Interviewer: The target is a DUF952 domain-containing protein from Gammaproteobacteria.

Target sequence: MPPDYDYVYHLVQARLWEPVVENDGTYYPPTYDADGFTHATANPAALMNVANHFYKDVDGKWYCLRMTEESLAATGVATIWEGTAPVGDKEPDFEGSDVELFPHILGGIKPAAVLEVLPVQRGEDGTFLAVPGVTD

Starting minibinder sequence: DSPEEREVKRMIRELKRIMKDFRREFYRPFNEVFQEYLRNGKDRALGEKLMRMLEEYMKIKNPMEALLQFLKDYHRYNFEQ

Backbone model:
Amino acid sequence: MPPDYDYVYHLVQARLWEPVVENDGTYYPPTYDADGFTHATANPAALMNVANHFYKDVDGKWYCLRMTEESLAATGVATIWEGTAPVGDKEPDFEGSDVELFPHILGGIKPAAVLEVLPVQRGEDGTFLAVPGVTD
Amino acid sequence: DSPEEREVKRMIRELKRIMKDFRREFYRPFNEVFQEYLRNGKDRALGEKLMRMLEEYMKIKNPMEALLQFLKDYHRYNFEQ
């Protein structure tokens, strides 16, 4: 039952991603130890709903990492498709969360897996507004 | 909360915990086989093993998800009005 999407996206705090790039390391989201995987979104229409539901209160600059199952596989990381799951302690009860499968990345993200690092637009109140070239 | 509502809430919390643990117990070995699959030139037998692992996982996960949804609906219908 794989969805017919072109890309797999991950929203990451810039302050956490930038050192990984500098050191050619592997990025693990803060919830990785608790959740057992890296959360991702494939449907561009869901991306800002995910962002605002889970991350609105986390200040600062964010990036959207553009990947594919293939680019992740090239770094040894599998992707499977399941219904939404909690991000840490936050329940996945946002609009659209129960109508499609989401990619679950079974590992960390190496810079080599990332095809493009895209800016994320936020409003003055921290609301995630858009990822130009993805959600527009 | 009534004793019945507290019990339903407890069942929901426990089922969520069980599903989370089950998912984590599947992911690590699945990814290990996936890495072997890649190392062996995307070997056909390993690819078939990955598909079987996913099928077995879904056979257990899908009924748990259905039960969780039933419990959430039951709670909403009986206690959240």

Designer: All structures and outcomes here are computed rather than measured, with each effect judged at the predicted binding interface.

Interviewer: What does Q35S/Y57H do to the starting binder?

Designer: It is predicted to be very harmful. The binder's Q35, in helix 1, hydrogen-bonds to the backbone of target G76, while its Y57, in helix 2, lies against and hydrogen-bonds to target E82. Shorter side chains may fail to reach those partners, but the mutant has no reliable placement on the target to check this against.

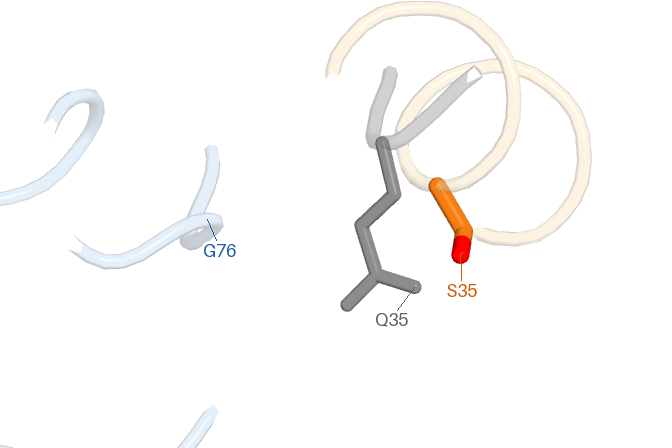
Q35S near target G76, with the mutant overlaid on the earlier pose, the old side chain gray, the new one orange and target residues blue. Throughout, dashed lines are the polar contacts of just the one model drawn; the description keeps to bonds found in a majority of the models.

Interviewer: And R23Y/F34S?

Designer: This pair is also predicted to be very harmful, and the binding position becomes uncertain. In helix 1, R23 only grazes the target, whereas F34 covers target A73, G76, V77 and A78. A small, polar serine would leave that nonpolar patch exposed, though I cannot separate the two mutations.

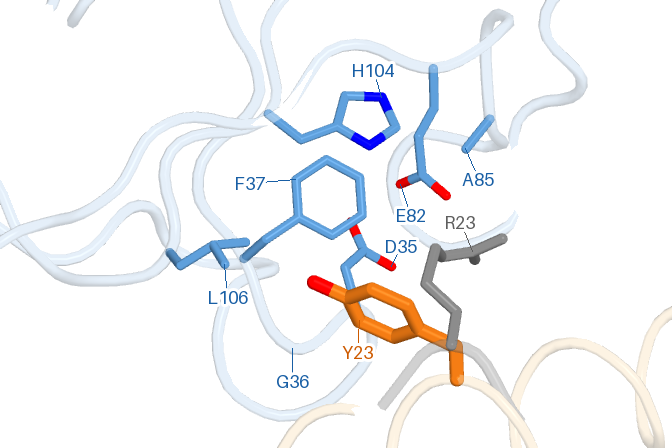
R23Y overlaid on the earlier pose, with target residues including F37, E82 and A85.

Interviewer: How does R39A/N62A fare?

Designer: It is predicted to be helpful and becomes the running best. Neither binder position, 39 in helix 1 or 62 in helix 2, touches the target consistently before or after, so contacts don't explain the gain. Alanine favors helices and might steady the fold.

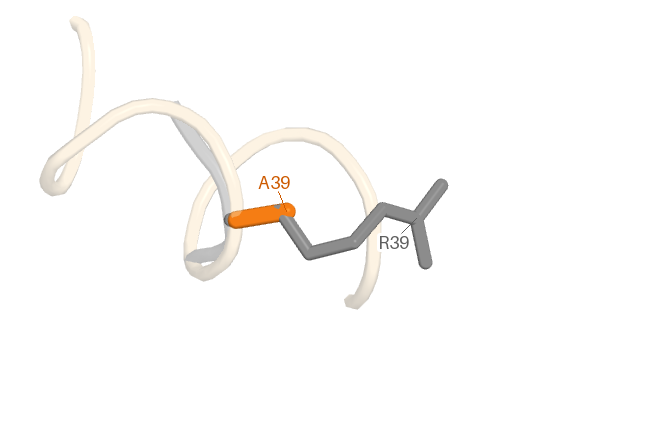
R39A, with no target residue close enough to be drawn.

Interviewer: What about K20Q/F34M on that background?

Designer: The prediction is very harmful, with no dependable binding arrangement. The binder's K20 had hydrogen-bonded to the backbone of target A34. Methionine keeps binder position 34 hydrophobic, but a flexible chain may be a poor substitute for a flat ring. Either change could be responsible.

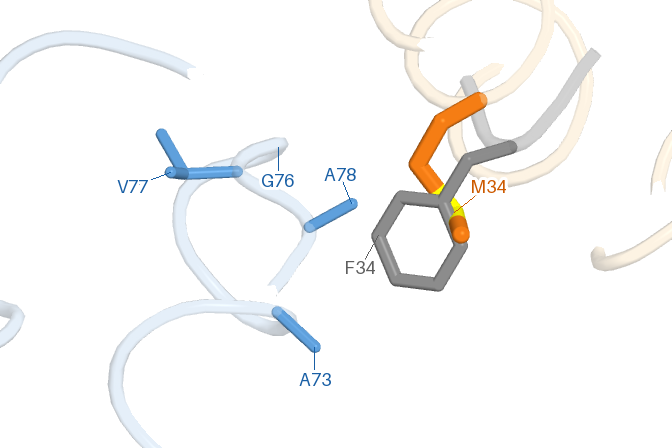
F34M beside target A73, G76, V77 and A78.

Interviewer: What happens with M58R/L67M, both in helix 2?

Designer: They are predicted to be harmless, but no improvement, so the running best stands. The binder's M58 only brushes target W81 and E82, while arginine there hydrogen-bonds to the W81 backbone. Binder position 67 makes no lasting contact either way. A new hydrogen bond does not guarantee a gain.

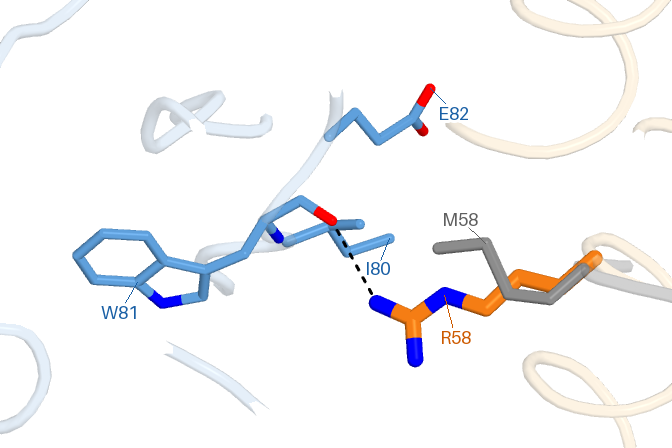
M58R beside target I80, W81 and E82.

Interviewer: And K16R/R23D in helix 1?

Designer: That mutant is predicted to be harmful. The binder's R16 keeps the lysine's salt bridge to target E91 and adds contact with target P86. But binder R23 had rested on target F37, and aspartate instead puts a negative charge near target E82. The binder's Y27 also loses its packing on E82 and its hydrogen bond to target H104. I suspect charge repulsion unsettles this area.

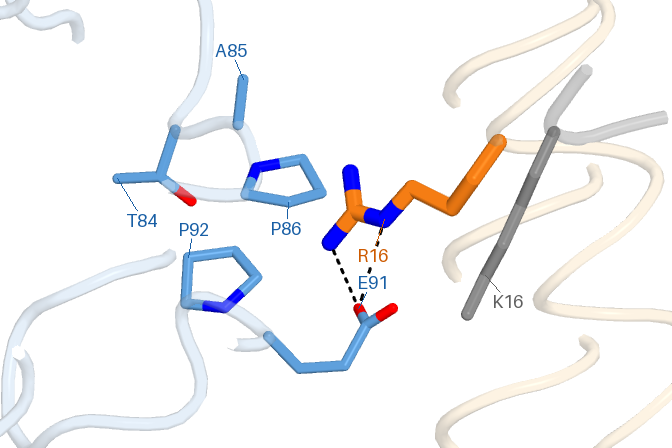
K16R among target residues including P86, E91 and P92.

Interviewer: What comes of K16R/K20Y/Y27F/Q35I?

Designer: Together they are predicted to be very harmful. Without the tyrosine hydroxyl, binder position 27 cannot hydrogen-bond to target E82 and H104, and the ring also leaves target I80. The binder's R16 pairs with target D89 instead of E91, its Y20 trades a backbone bond to target A34 for a bond to target D33, and its I35 lies against target G76. The lost hydroxyl is a plausible cause, but much of helix 1 changes partners.

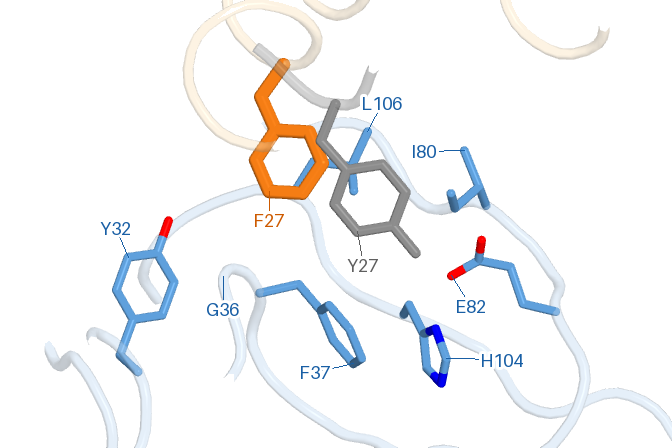
Y27F with target residues including F37, I80, E82, H104 and L106.

Interviewer: How about K16R/K20R/N31Q/Q69R?

Designer: This set is predicted to be helpful and is carried forward as the running best. The binder's R16 now bridges to target D93 as well as E91 and rests on target P92. Binder Q31, longer than asparagine, bonds to the backbone of target G76 and A78 rather than A78 and L106, while still touching L106. On the binder, R20 gives up the lysine's backbone bond and R69 has no steady partner, but K72 gains salt bridges to target D93 and D98. The credit belongs to the set.

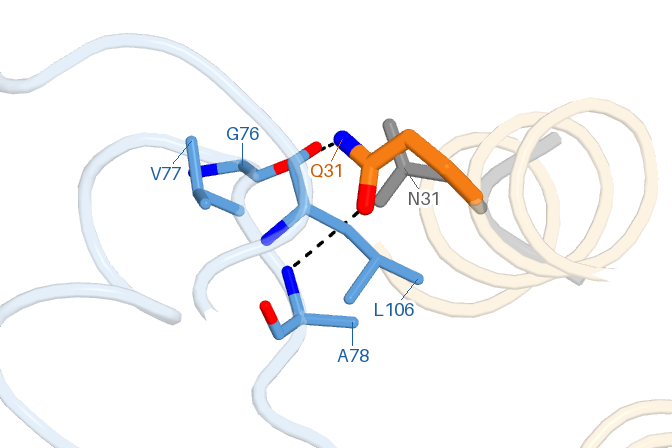
N31Q beside target G76, V77, A78 and L106.

Interviewer: What does R16K/R76D do from there?

Designer: It is predicted to be harmless, about level with the running best, which stays. The binder's K16 holds only target E91. Aspartate at binder position 76, in helix 2, loses the salt bridge to target D98, and binder K72 loses its bridges too. These charge pairs seem dispensable, perhaps because water competes for them.

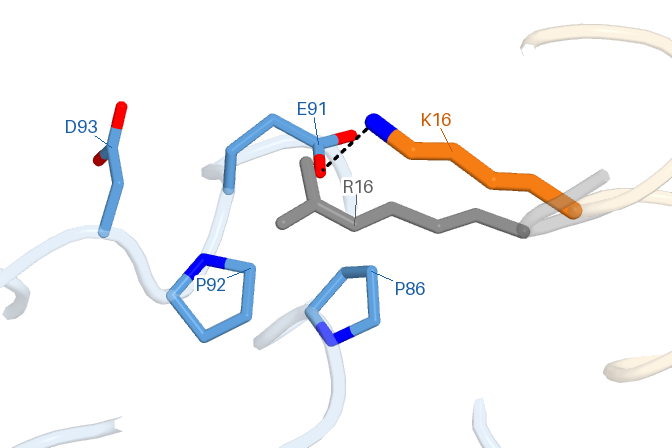
R16K beside target P86, E91, P92 and D93.

Interviewer: And F34S/Q35R/L38I/K72D?

Designer: The combination is predicted to be very harmful, and the binder finds no convincing position. Its F34, Q35 and L38 all met the target around G76, so that whole contact is altered at once. Binder position 72 also turns negative where it had paired with target D93 and D98. No single mutation can be blamed.

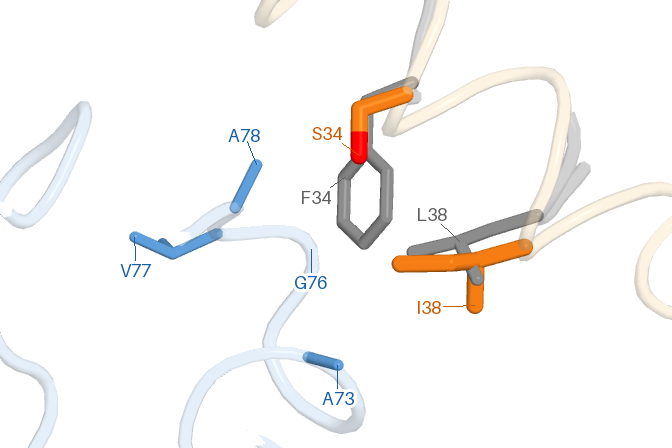
F34S and L38I beside target A73, G76, V77 and A78.

Interviewer: What is the outcome for Y27H/F34I?

Designer: Very harmful is the prediction, again without a trustworthy pose. The binder's Y27 had lain across target F37, I80 and L106 while bonding to E82 and H104. Histidine may be too short to do both jobs, and branched isoleucine may not cover the target patch as binder F34 does.

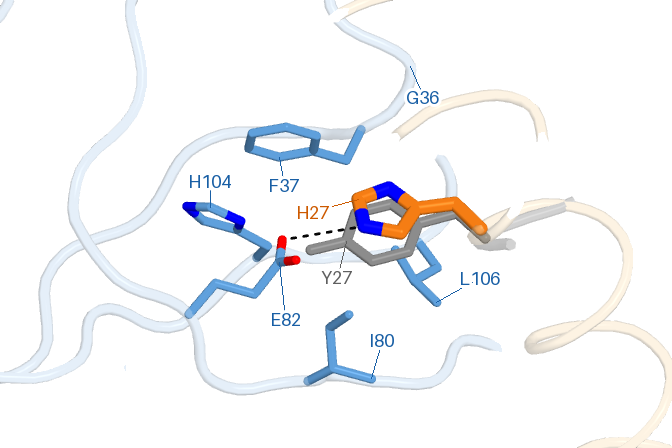
Y27H with target residues including F37, I80, E82, H104 and L106.

Interviewer: And Y27S/F34Y at the same positions?

Designer: These too are predicted to be very harmful. The binder's S27 bonds to the backbone of target G36 but loses all the tyrosine's contacts, so a hydroxyl without the ring appears insufficient. Binder Y34 keeps target G76, V77 and A78 but loses A73. More is lost at position 27, although both changes may matter.

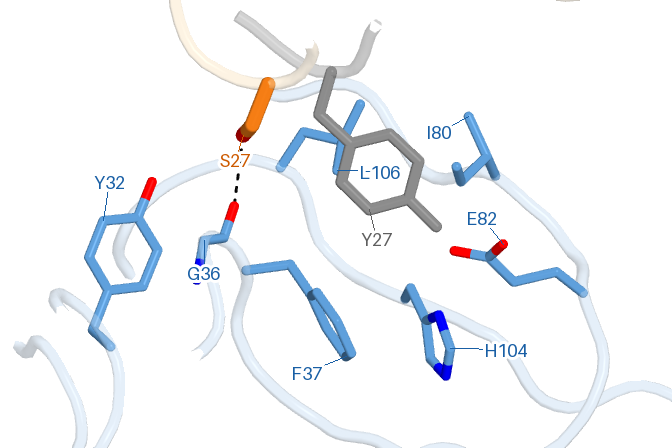
Y27S with target residues including G36, F37, E82 and H104.

Interviewer: How does K72R/R76Y compare?

Designer: It is predicted to be harmless, with no gain, and is not kept. The binder's R72 only skims target E91 and D93, and its Y76 has no steady partner, so both positions lose their salt bridges. This again suggests that pairing with target D93 and D98 is optional.

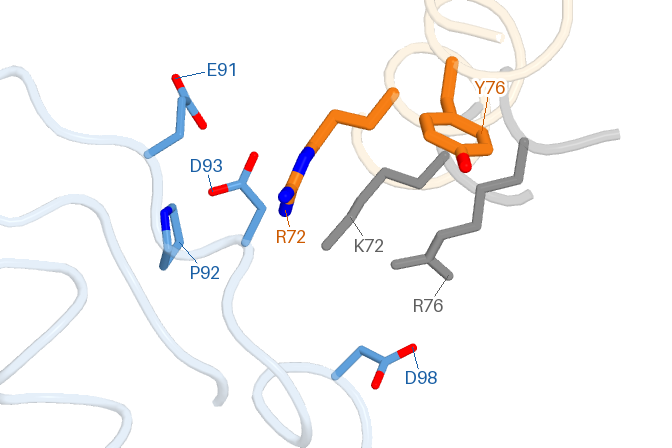
K72R and R76Y near target E91, P92, D93 and D98.

Interviewer: What about R16I/Q31W?

Designer: The pair is predicted to be very harmful. Isoleucine at binder position 16 cannot form the salt bridge to target E91, which lysine had preserved. The binder's W31 still touches target L106 but loses the backbone bonds to target G76 and A78. Both swaps replace polar links with hydrophobic bulk, which probably suits neither spot.

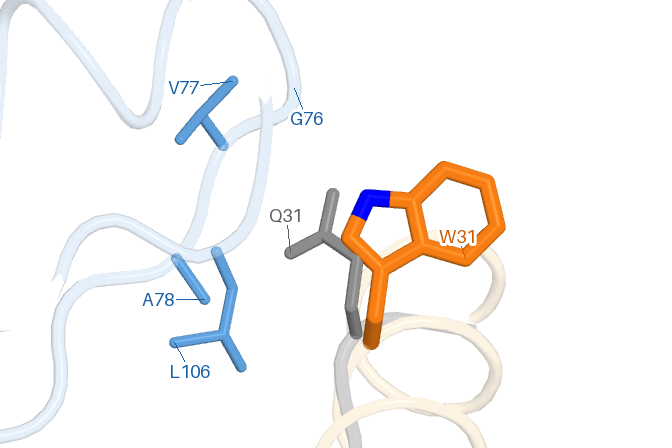
Q31W beside target G76, V77, A78 and L106.

Interviewer: And R23H/L38F?

Designer: That is predicted to be harmful. The binder's H23 loses the arginine's contact with target F37 and scarcely reaches target E82. Binder F38 sits on target A73 and A74, where leucine sat on G76. Binder F26 also slips off target I80, and Y27 stops packing on target H104, so the mutations may disturb how helix 1 is seated.

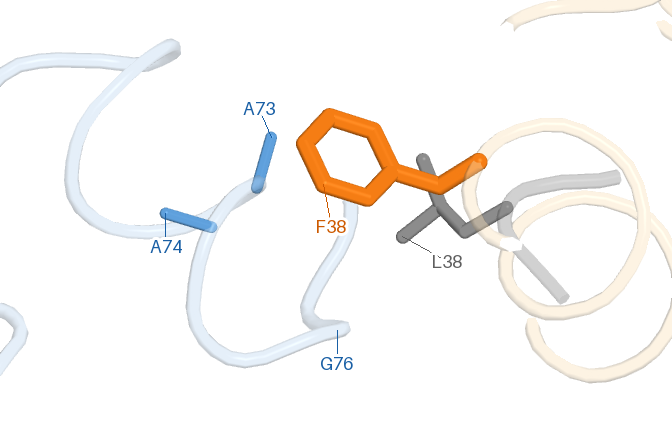
L38F beside target A73, A74 and G76.

Interviewer: What does F34M/K72W give?

Designer: A result predicted to be very harmful. The binder's M34 retains only target A78 from the patch that phenylalanine covered. Its W72 leans on target D93 without salt bridges. Since losing those bridges was tolerated before, I suspect the missing ring, though the tryptophan's bulk may contribute.

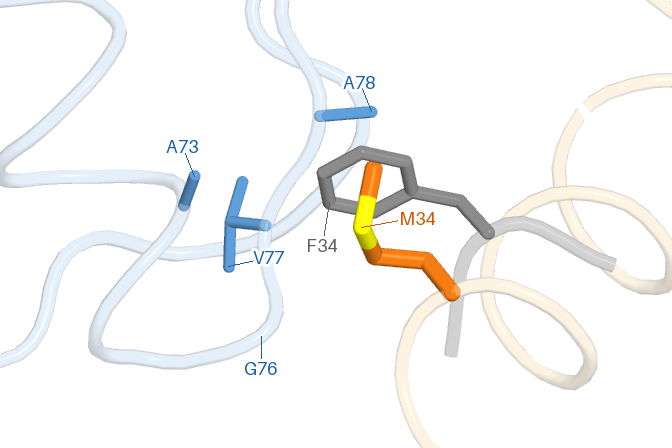
F34M beside target A73, G76, V77 and A78.

Interviewer: How does R13W/F30D/L38Y/L54R fare?

Designer: It is predicted to be very harmful. The binder's F30 had covered target A78, I80 and L106, with L54 from helix 2 also against I80. Aspartate keeps only I80, and arginine hardly reaches the patch. Putting charges on this hydrophobic surface is probably costly. Meanwhile binder Y38 shifts to target A73 and A74, and W13 loses the arginine's faint contact with target E91.

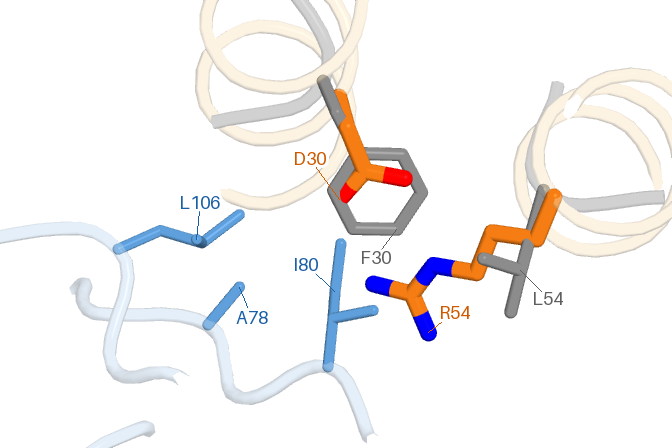
F30D and L54R beside target A78, I80 and L106.

Interviewer: And R28P/L67R?

Designer: This mutant is predicted to be helpful and takes over as the running best. Neither binder position has a steady target contact, before or after. Elsewhere, binder R16 gains contact with target P86 and binder Y27 stops packing on target E82, which hardly explains the result. Proline usually disrupts a helix, so I would not generalize from it.

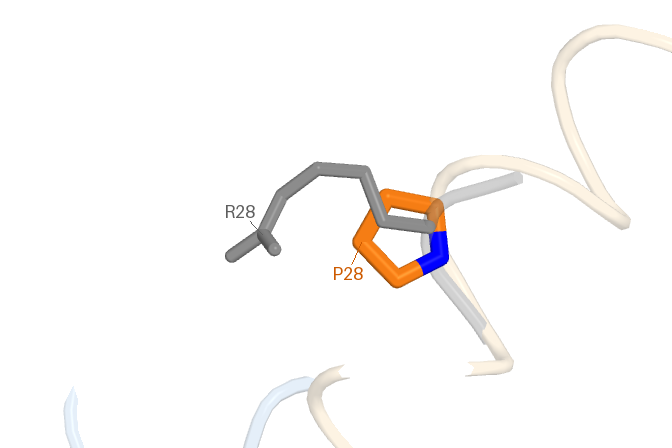
R28P, with no target residue close enough to be drawn.

Interviewer: Which design comes out best overall?

Designer: The one carrying K16R/K20R/R28P/N31Q/R39A/N62A/L67R/Q69R. It is predicted to be far better than the start, with a confidently modelled interface.

Its sequence is: DSPEEREVKRMIRELRRIMRDFRREFYPPFQEVFQEYLANGKDRALGEKLMRMLEEYMKIKAPMEARLRFLKDYHRYNFEQ

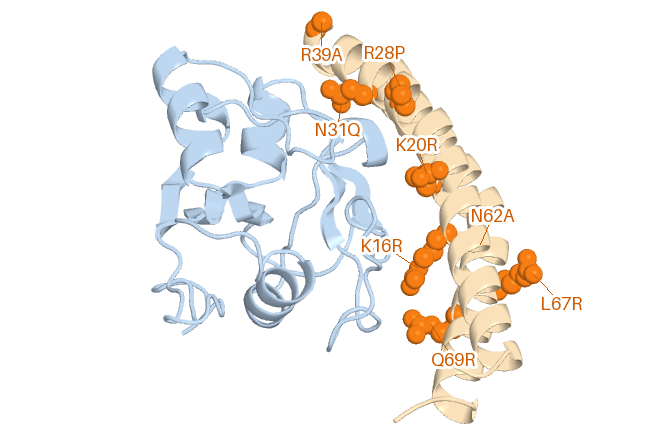
The whole final complex, with the target pale blue, the binder pale orange and side chains that differ from the start as orange spheres.

Interviewer: So what does this target want from a binder?

Designer: The predictions favor a row of aromatic side chains on helix 1. Binder Y27 offers a ring to target F37, I80 and L106 and a hydroxyl to E82 and H104. Binder F30, supported by F26 and L54, covers the area around target I80, and binder F34 covers target A73 and G76 to A78. Every mutant altering Y27, F30 or F34 fares far worse, though always alongside other mutations.

Around that core, the predictions favor polar side chains that reach the target's backbone, such as binder R24, Q31 and Q35, with binder Y57 bonding to target E82. Binder position 16 suits arginine or lysine, facing target E91, while salt bridges from helix 2 to target D93 and D98 appear optional. The predictions argue against shrinking the aromatic residues, placing charges on the hydrophobic patch, putting an acid at binder position 23 near target E82, and crowding binder positions 31 and 38 with large rings.